The target is a DUF2507 domain-containing protein from Jeotgalibaca.

Target sequence: MSTNDREKLINSEHFPVIMIRDFLLNNILGQETDDILYWSGKQLARQFPLIHVNDLQESFRYCGFGTLSLHKEERHRDIYYLTGSVIETRLLKPDASFHLEAGFLAEQIDLTKGKPCEVQVKHPEQAITDTVQLIVNYE

Our starting binder, a nanobody numbered sequentially along its chain: EVKLVESGGGLVQPGGSLRLSCAASGSIKDFLIMGWYRQTPGKQRDLVADIRATSRTNYGDSVKGRFTISRDNTKNTVYLQMNSLKPEDTAVYYCYGRTFRRGEYWGQGTQVTVSS

Every structure, gain and loss we discuss is a computational estimate, not a measurement.

## Mutant 1

We begin with Leu32Ile in CDR1 and Phe100Asn in CDR3. Both original residues rest against the target's helical Ile36 and Trp39, and the leucine also meets Asp35. Assessed for binding, this mutant is predicted to hold the target far less strongly than the starting design.

No reliable pose emerges. Trading an aromatic ring for a small amide may cost hydrophobic contact here, but we cannot separate the edits. The start remains our working design.

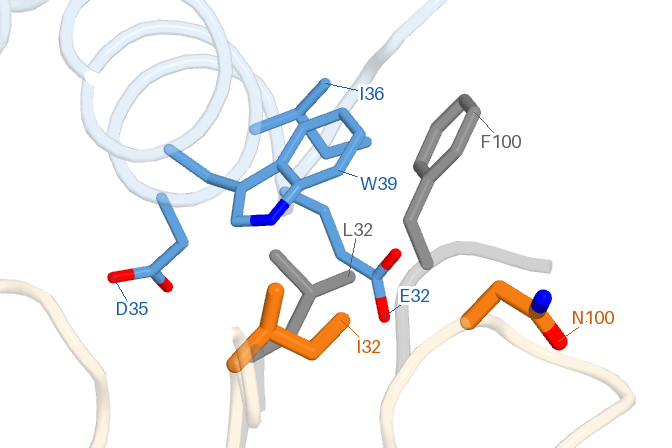
Leu32Ile and Phe100Asn are laid onto the earlier pose, with old side chains gray, new ones orange, and target Glu32, Asp35, Ile36 and Trp39 blue. Each close-up shows one of several predicted models, with close polar atoms joined by dashes; a bond that most other predictions lack is treated as absent in the text.

## Mutant 2

The binder is changed by Leu32Ile and Arg98Lys. Its leucine lies against target Asp35, Ile36 and Trp39, while its CDR3 arginine forms a salt bridge with target Glu32. What follows is a predicted enhancement of binding, and we keep both edits.

Ile32 retains the leucine's partners and adds target Glu32, which Lys98 both bridges and presses against. Elsewhere, binder Arg102 gains hydrogen bonds to the backbone of target Ile28 and Leu29, while binder Lys29 loses its salt bridges. The pair probably improves the fit around Glu32.

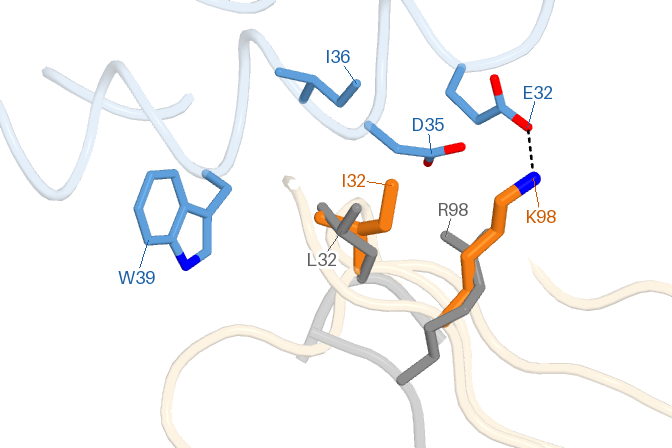
Leu32Ile and Arg98Lys appear with target Glu32, Asp35, Ile36 and Trp39.

## Mutant 3

Now take Ile32Leu and Thr54Ala. The isoleucine touches target Glu32, Asp35, Ile36 and Trp39; the CDR2 threonine hydrogen-bonds to Asp35 and leans on Tyr38. Introduced into the working design, these edits produce a large computed loss of binding.

The mutant cannot be placed with confidence. Leucine was compatible with the starting interface, so we might suspect the missing threonine hydroxyl, though that edit is not tested alone.

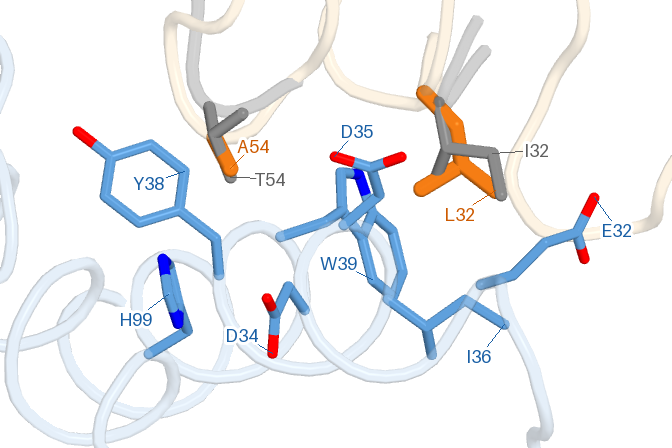
Ile32Leu and Thr54Ala appear with target residues including Asp35, Tyr38 and Trp39.

## Mutant 4

Ala53Ile enlarges a CDR2 residue that sits against target Asp35. Bearing this substitution, the binder is expected to bind more strongly, and the edit joins the working design.

Ile53 still meets Asp35 and now reaches target Tyr38 and Trp39, while binder Asn73 gains a hydrogen bond to target Glu118. The branched hydrocarbon likely fills space beside the aromatic rings that a methyl group leaves empty.

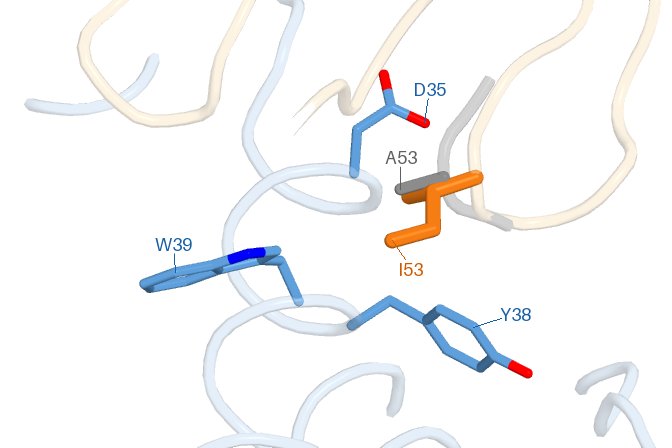
Ala53Ile is shown beside target Asp35, Tyr38 and Trp39.

## Mutant 5

Next come Ser55Val and Lys98Ser. The CDR2 serine grazes target Glu118, and the lysine pairs with target Glu32. As for the consequences, predicted binding worsens sharply.

Val55 stays marginal, and Ser98 has no lasting contact. Target Glu32 also loses its contact with binder Ile32 and its salt bridge with binder Arg102. The unravelling of this charged cluster is the likelier cause, despite some new packing elsewhere.

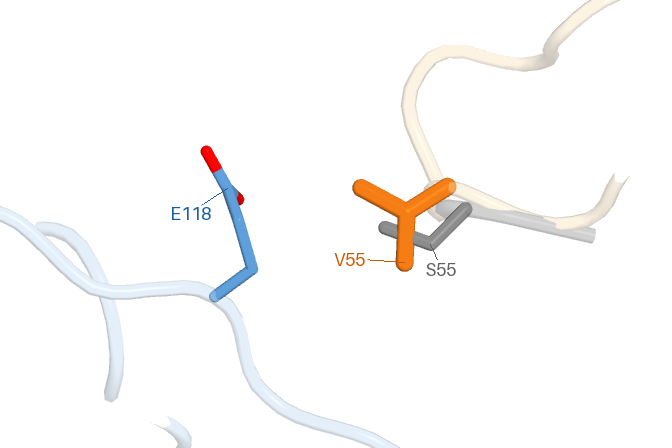
Ser55Val is shown near target Glu118.

## Mutant 6

Arg52Glu and Arg102Asp reverse charges in CDR2 and CDR3. Arg52 forms a salt bridge with target Asp35; Arg102 forms one with target Glu32 and hydrogen-bonds to the backbone of target Leu29. Were the binder to take on both edits, the expected result would be a severe loss of binding.

We get no dependable pose. Carboxylates facing an acidic surface plausibly turn attraction into repulsion.

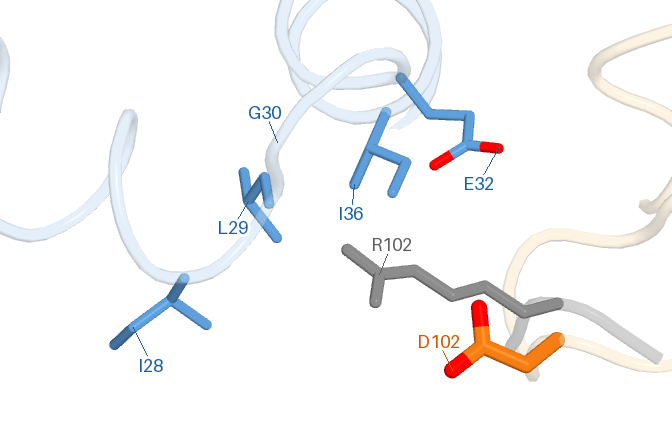
Arg102Asp is laid onto the earlier pose near target Ile28, Leu29, Gly30, Glu32 and Ile36.

## Mutant 7

Lys29Leu and Asp30Met make hydrophobic a pair of charged CDR1 residues that only brush target Trp39. When we assess binding, the mutant is predicted to be much weaker than the working design.

Its placement is uncertain, and such faint contacts do not explain the drop. Perhaps these charges help to position the loop.

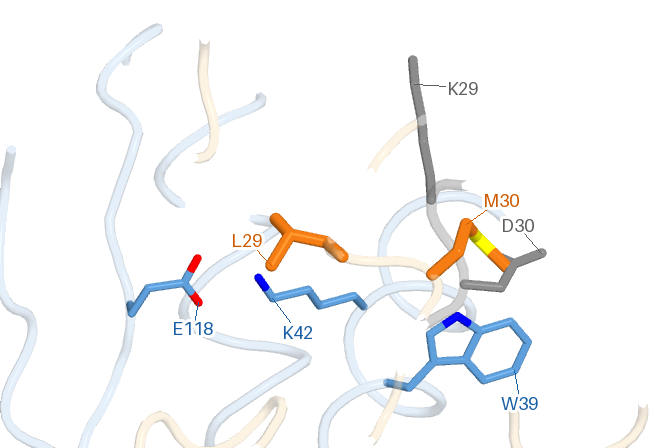
Lys29Leu and Asp30Met are laid onto the earlier pose near target Trp39, Lys42 and Glu118.

## Mutant 8

Here the binder is changed by Asp30Thr alone, at a residue that skims target Trp39. What follows for modelled binding is a major impairment.

Threonine touches the ring just as lightly, but binder Ile32 loses its packing there. Aspartate's charge or shape may support the local arrangement of CDR1.

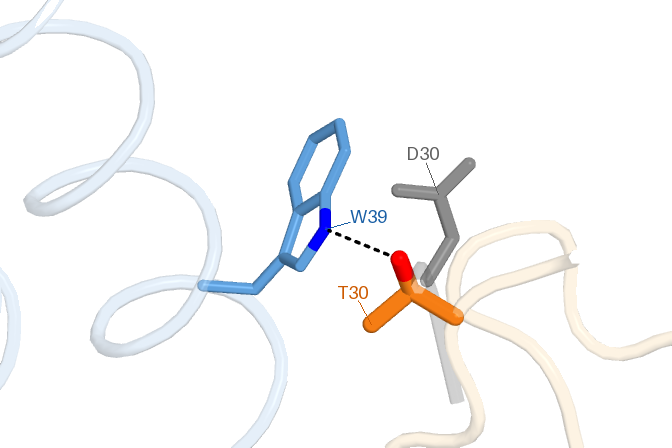
Asp30Thr appears beside target Trp39.

## Mutant 9

Consider Asp30Glu, Ser55Gly and Phe100Trp together. The aspartate and serine lightly touch target Trp39 and Glu118, respectively, and the phenylalanine rests on Trp39. In the working design, these edits produce a steep predicted loss of binding.

Glu30 and Trp100 keep their predecessors' contacts, Gly55 makes no steady one, and binder Ile32 slips off target Glu32. Extra bulk near Trp39 or a looser CDR2 could be responsible; the contacts do not settle it.

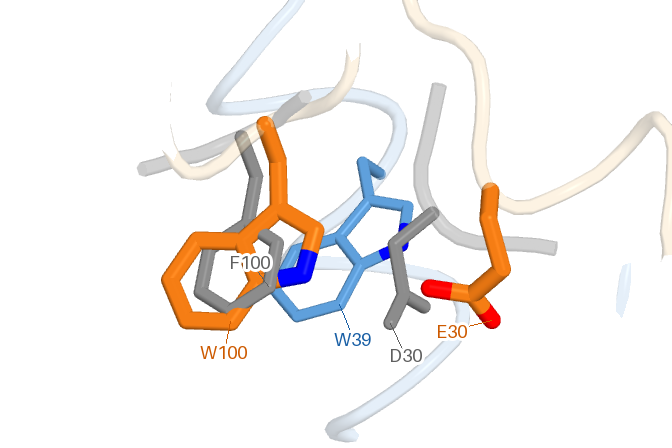
Phe100Trp and Asp30Glu are shown with target Trp39.

## Mutant 10

Ile32Phe and Lys98Gly alter the isoleucine lying across target Glu32, Asp35, Ile36 and Trp39, and the lysine paired with Glu32. Bearing both, the binder is predicted to bind far less strongly.

There is no trustworthy pose to inspect. The ring may crowd the helix, while glycine cannot supply the salt bridge.

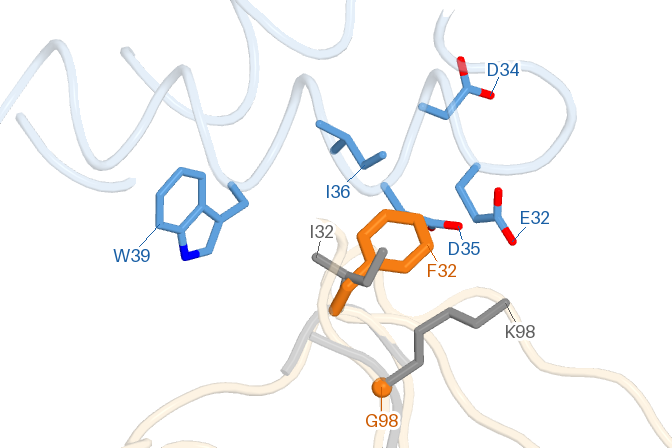
Ile32Phe and Lys98Gly are laid onto the earlier pose near target Glu32, Asp35, Ile36 and Trp39.

## Mutant 11

Lys29Arg preserves the charge of a CDR1 residue in glancing contact with target Trp39. The computed consequence is that binding improves, and we carry the edit forward.

Arg29 lies against target Arg46, although binder Ile32 loses its packing on Trp39. Neighbouring positive charges sound unfavorable, but flat guanidinium groups can stack, which may offset the repulsion.

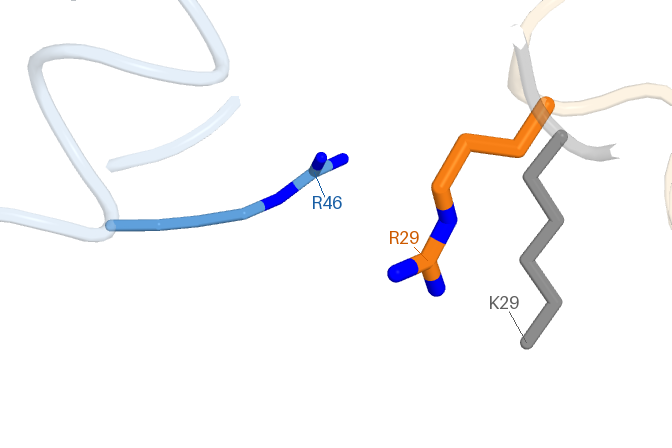
Lys29Arg appears beside target Arg46.

## Mutant 12

Arg29Phe puts an aromatic ring in place of the arginine touching target Arg46. Were the binder to adopt it, we would expect a large loss of binding.

Phe29 finds no stable partner, though binder Thr54 gains a hydrogen bond to target Asp35. Flatness alone seems insufficient; arginine's reach and polarity may matter too.

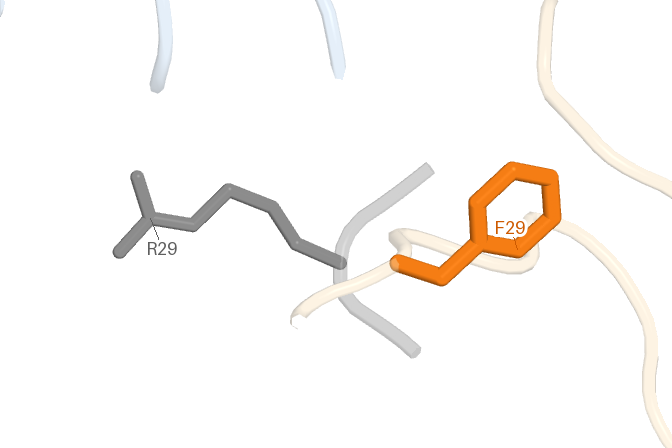
Arg29Phe is shown with the old binder laid onto the new pose and no target residue close enough to draw.

## Mutant 13

We turn to Ile32Tyr and Arg56Ala. The isoleucine contacts target Glu32, Asp35 and Ile36, while the CDR2 arginine only grazes Asp35. Assessed against the working design, the mutant has far weaker predicted binding.

Its pose is unresolved. As with phenylalanine, an aromatic ring may be too large for binder position 32, although each comes with a second edit.

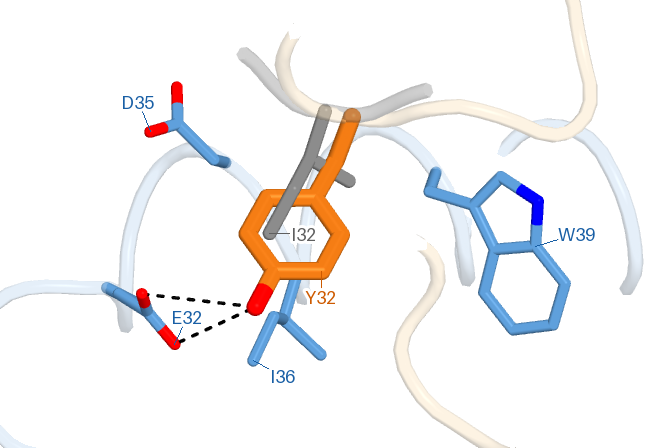
Ile32Tyr appears with target Glu32, Asp35, Ile36 and Trp39.

## Mutant 14

The binder is changed by Arg29Thr, shortening the side chain that meets target Arg46. What follows is a predicted impairment, though milder than with phenylalanine.

Thr29 makes a backbone hydrogen bond to target Trp39, and binder Arg102 gains contacts with target Ile28 and Leu29. These may partly compensate for losing Arg46.

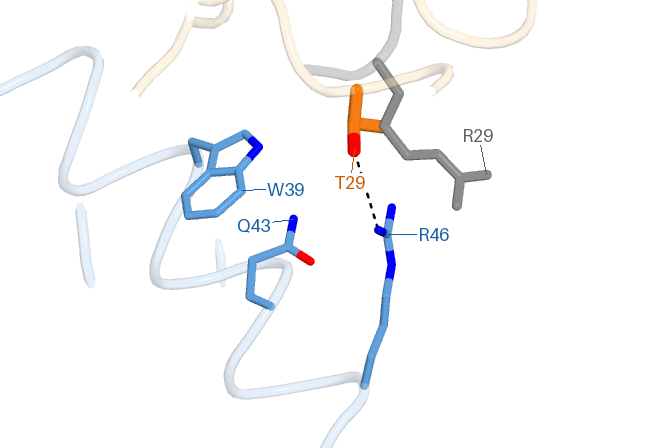
Arg29Thr is shown with target Trp39, Gln43 and Arg46.

## Mutant 15

Thr57Ile in CDR2 and Gly103Val in CDR3 change residues with no persistent target contact. Introduced into the working design, they produce a computed gain in binding, and both stay.

Neither new residue engages the target, so contacts do not explain this. An effect on loop shape or stiffness is possible.

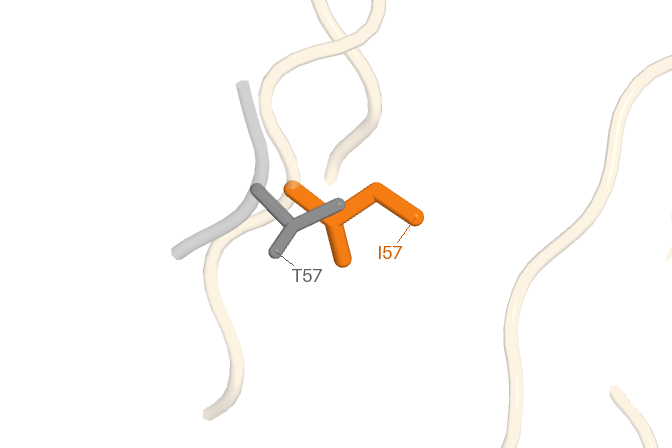
Thr57Ile is shown with no target residue close enough to draw.

## Mutant 16

Now we combine Ile33Val, Arg56Lys and Phe100Asn. The CDR1 isoleucine brushes target Glu32 and Asp35, the arginine brushes Asp34, and the phenylalanine sits on Trp39. Bearing these substitutions, the binder is modelled to bind more strongly, and we keep all three.

Val33 and Lys56 make no steady contact, while Asn100 still rests on Trp39. Recall that Phe100Asn accompanied a large predicted loss in our first mutant. Its effect may depend on its surroundings, or its companions here may outweigh a cost.

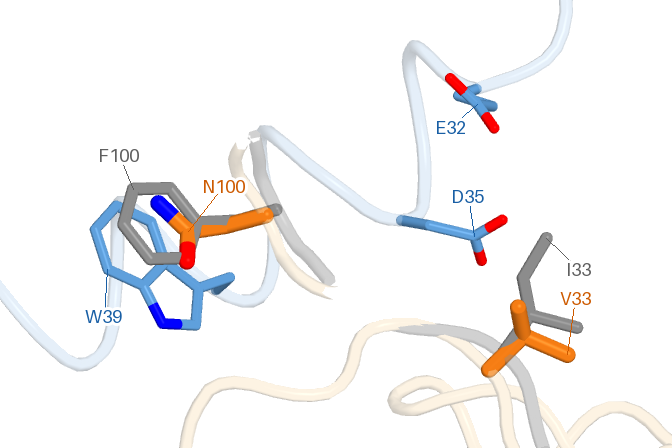
Phe100Asn and Ile33Val appear with target Glu32, Asp35 and Trp39.

## Mutant 17

Arg52Ser and Asn100Tyr replace the arginine bridging to target Asp35 and the asparagine against target Trp39. The consequence this time is that predicted binding worsens greatly.

Ser52 hydrogen-bonds to Asp35, as binder Thr54 now does, and Tyr100 stays on Trp39, but binder Arg29 no longer rests on target Arg46. Neutral hydrogen bonds may be a poor substitute for the salt bridge, though tyrosine's bulk could contribute.

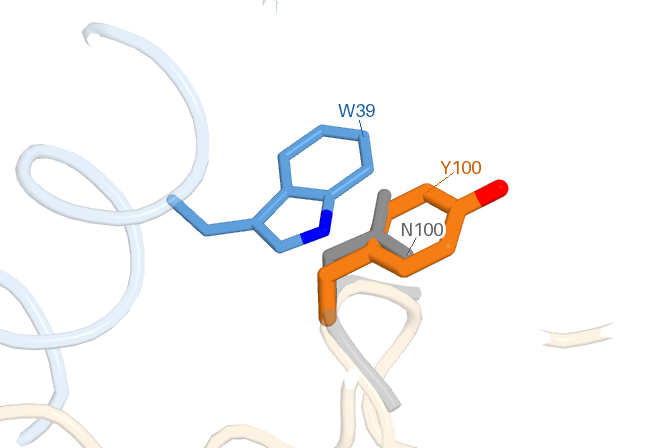
Asn100Tyr is shown beside target Trp39.

## Mutant 18

Arg29Tyr and Asp30Glu change the arginine against target Arg46 and the aspartate now hydrogen-bonded to target Trp39. Were the binder to take on this pair, the predicted result would be much weaker binding.

Tyr29 has no steady partner. Glu30 lies against Trp39 and gains a salt bridge with Arg46, which apparently cannot make up for the lost arginine contact and hydrogen bond.

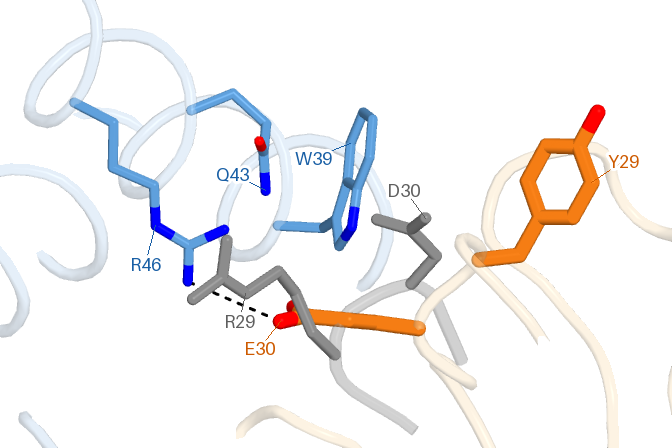
Asp30Glu and Arg29Tyr appear with target Trp39, Gln43 and Arg46.

## What this target wants

Our best design is mutant 16, predicted to bind far better than the start. It carries Lys29Arg, Leu32Ile, Ile33Val, Ala53Ile, Arg56Lys, Thr57Ile, Arg98Lys, Phe100Asn and Gly103Val.

Its sequence: EVKLVESGGGLVQPGGSLRLSCAASGSIRDFIVMGWYRQTPGKQRDLVADIRITSKINYGDSVKGRFTISRDNTKNTVYLQMNSLKPEDTAVYYCYGKTNRRVEYWGQGTQVTVSS

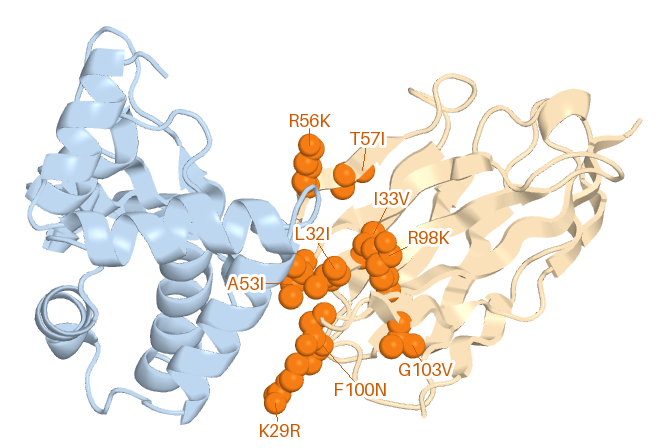
The whole final complex shows the target pale blue, the binder pale orange, and side chains that differ from the start as orange spheres.

The predictions favor positive charges facing the target's acidic patch: binder Arg52 at Asp35, and binder Lys98 and Arg102 at Glu32. Along the helix they favor branched aliphatic side chains, with binder Ile32 against target Asp35 and Ile36, and binder Ile53 reaching target Tyr38 and Trp39. Beside these, the binder's small, polar Thr54 meets target Tyr38 and His99.

In CDR1, they prefer Arg29 against target Arg46, despite the shared charge, and the short, acidic Asp30 beside target Trp39. Binder Asn100 also covers that tryptophan in this setting. Of the retained edits, only Ala53Ile and Lys29Arg show a predicted benefit on their own.

The predictions argue against phenylalanine or threonine at binder position 29, and against threonine at 30. With less certainty, because the edits come in combination, they also disfavor other replacements of Asp30, aromatic rings at 32, alanine at 54, tryptophan or tyrosine at 100, and removing or reversing the positive charges at 52, 98 and 102.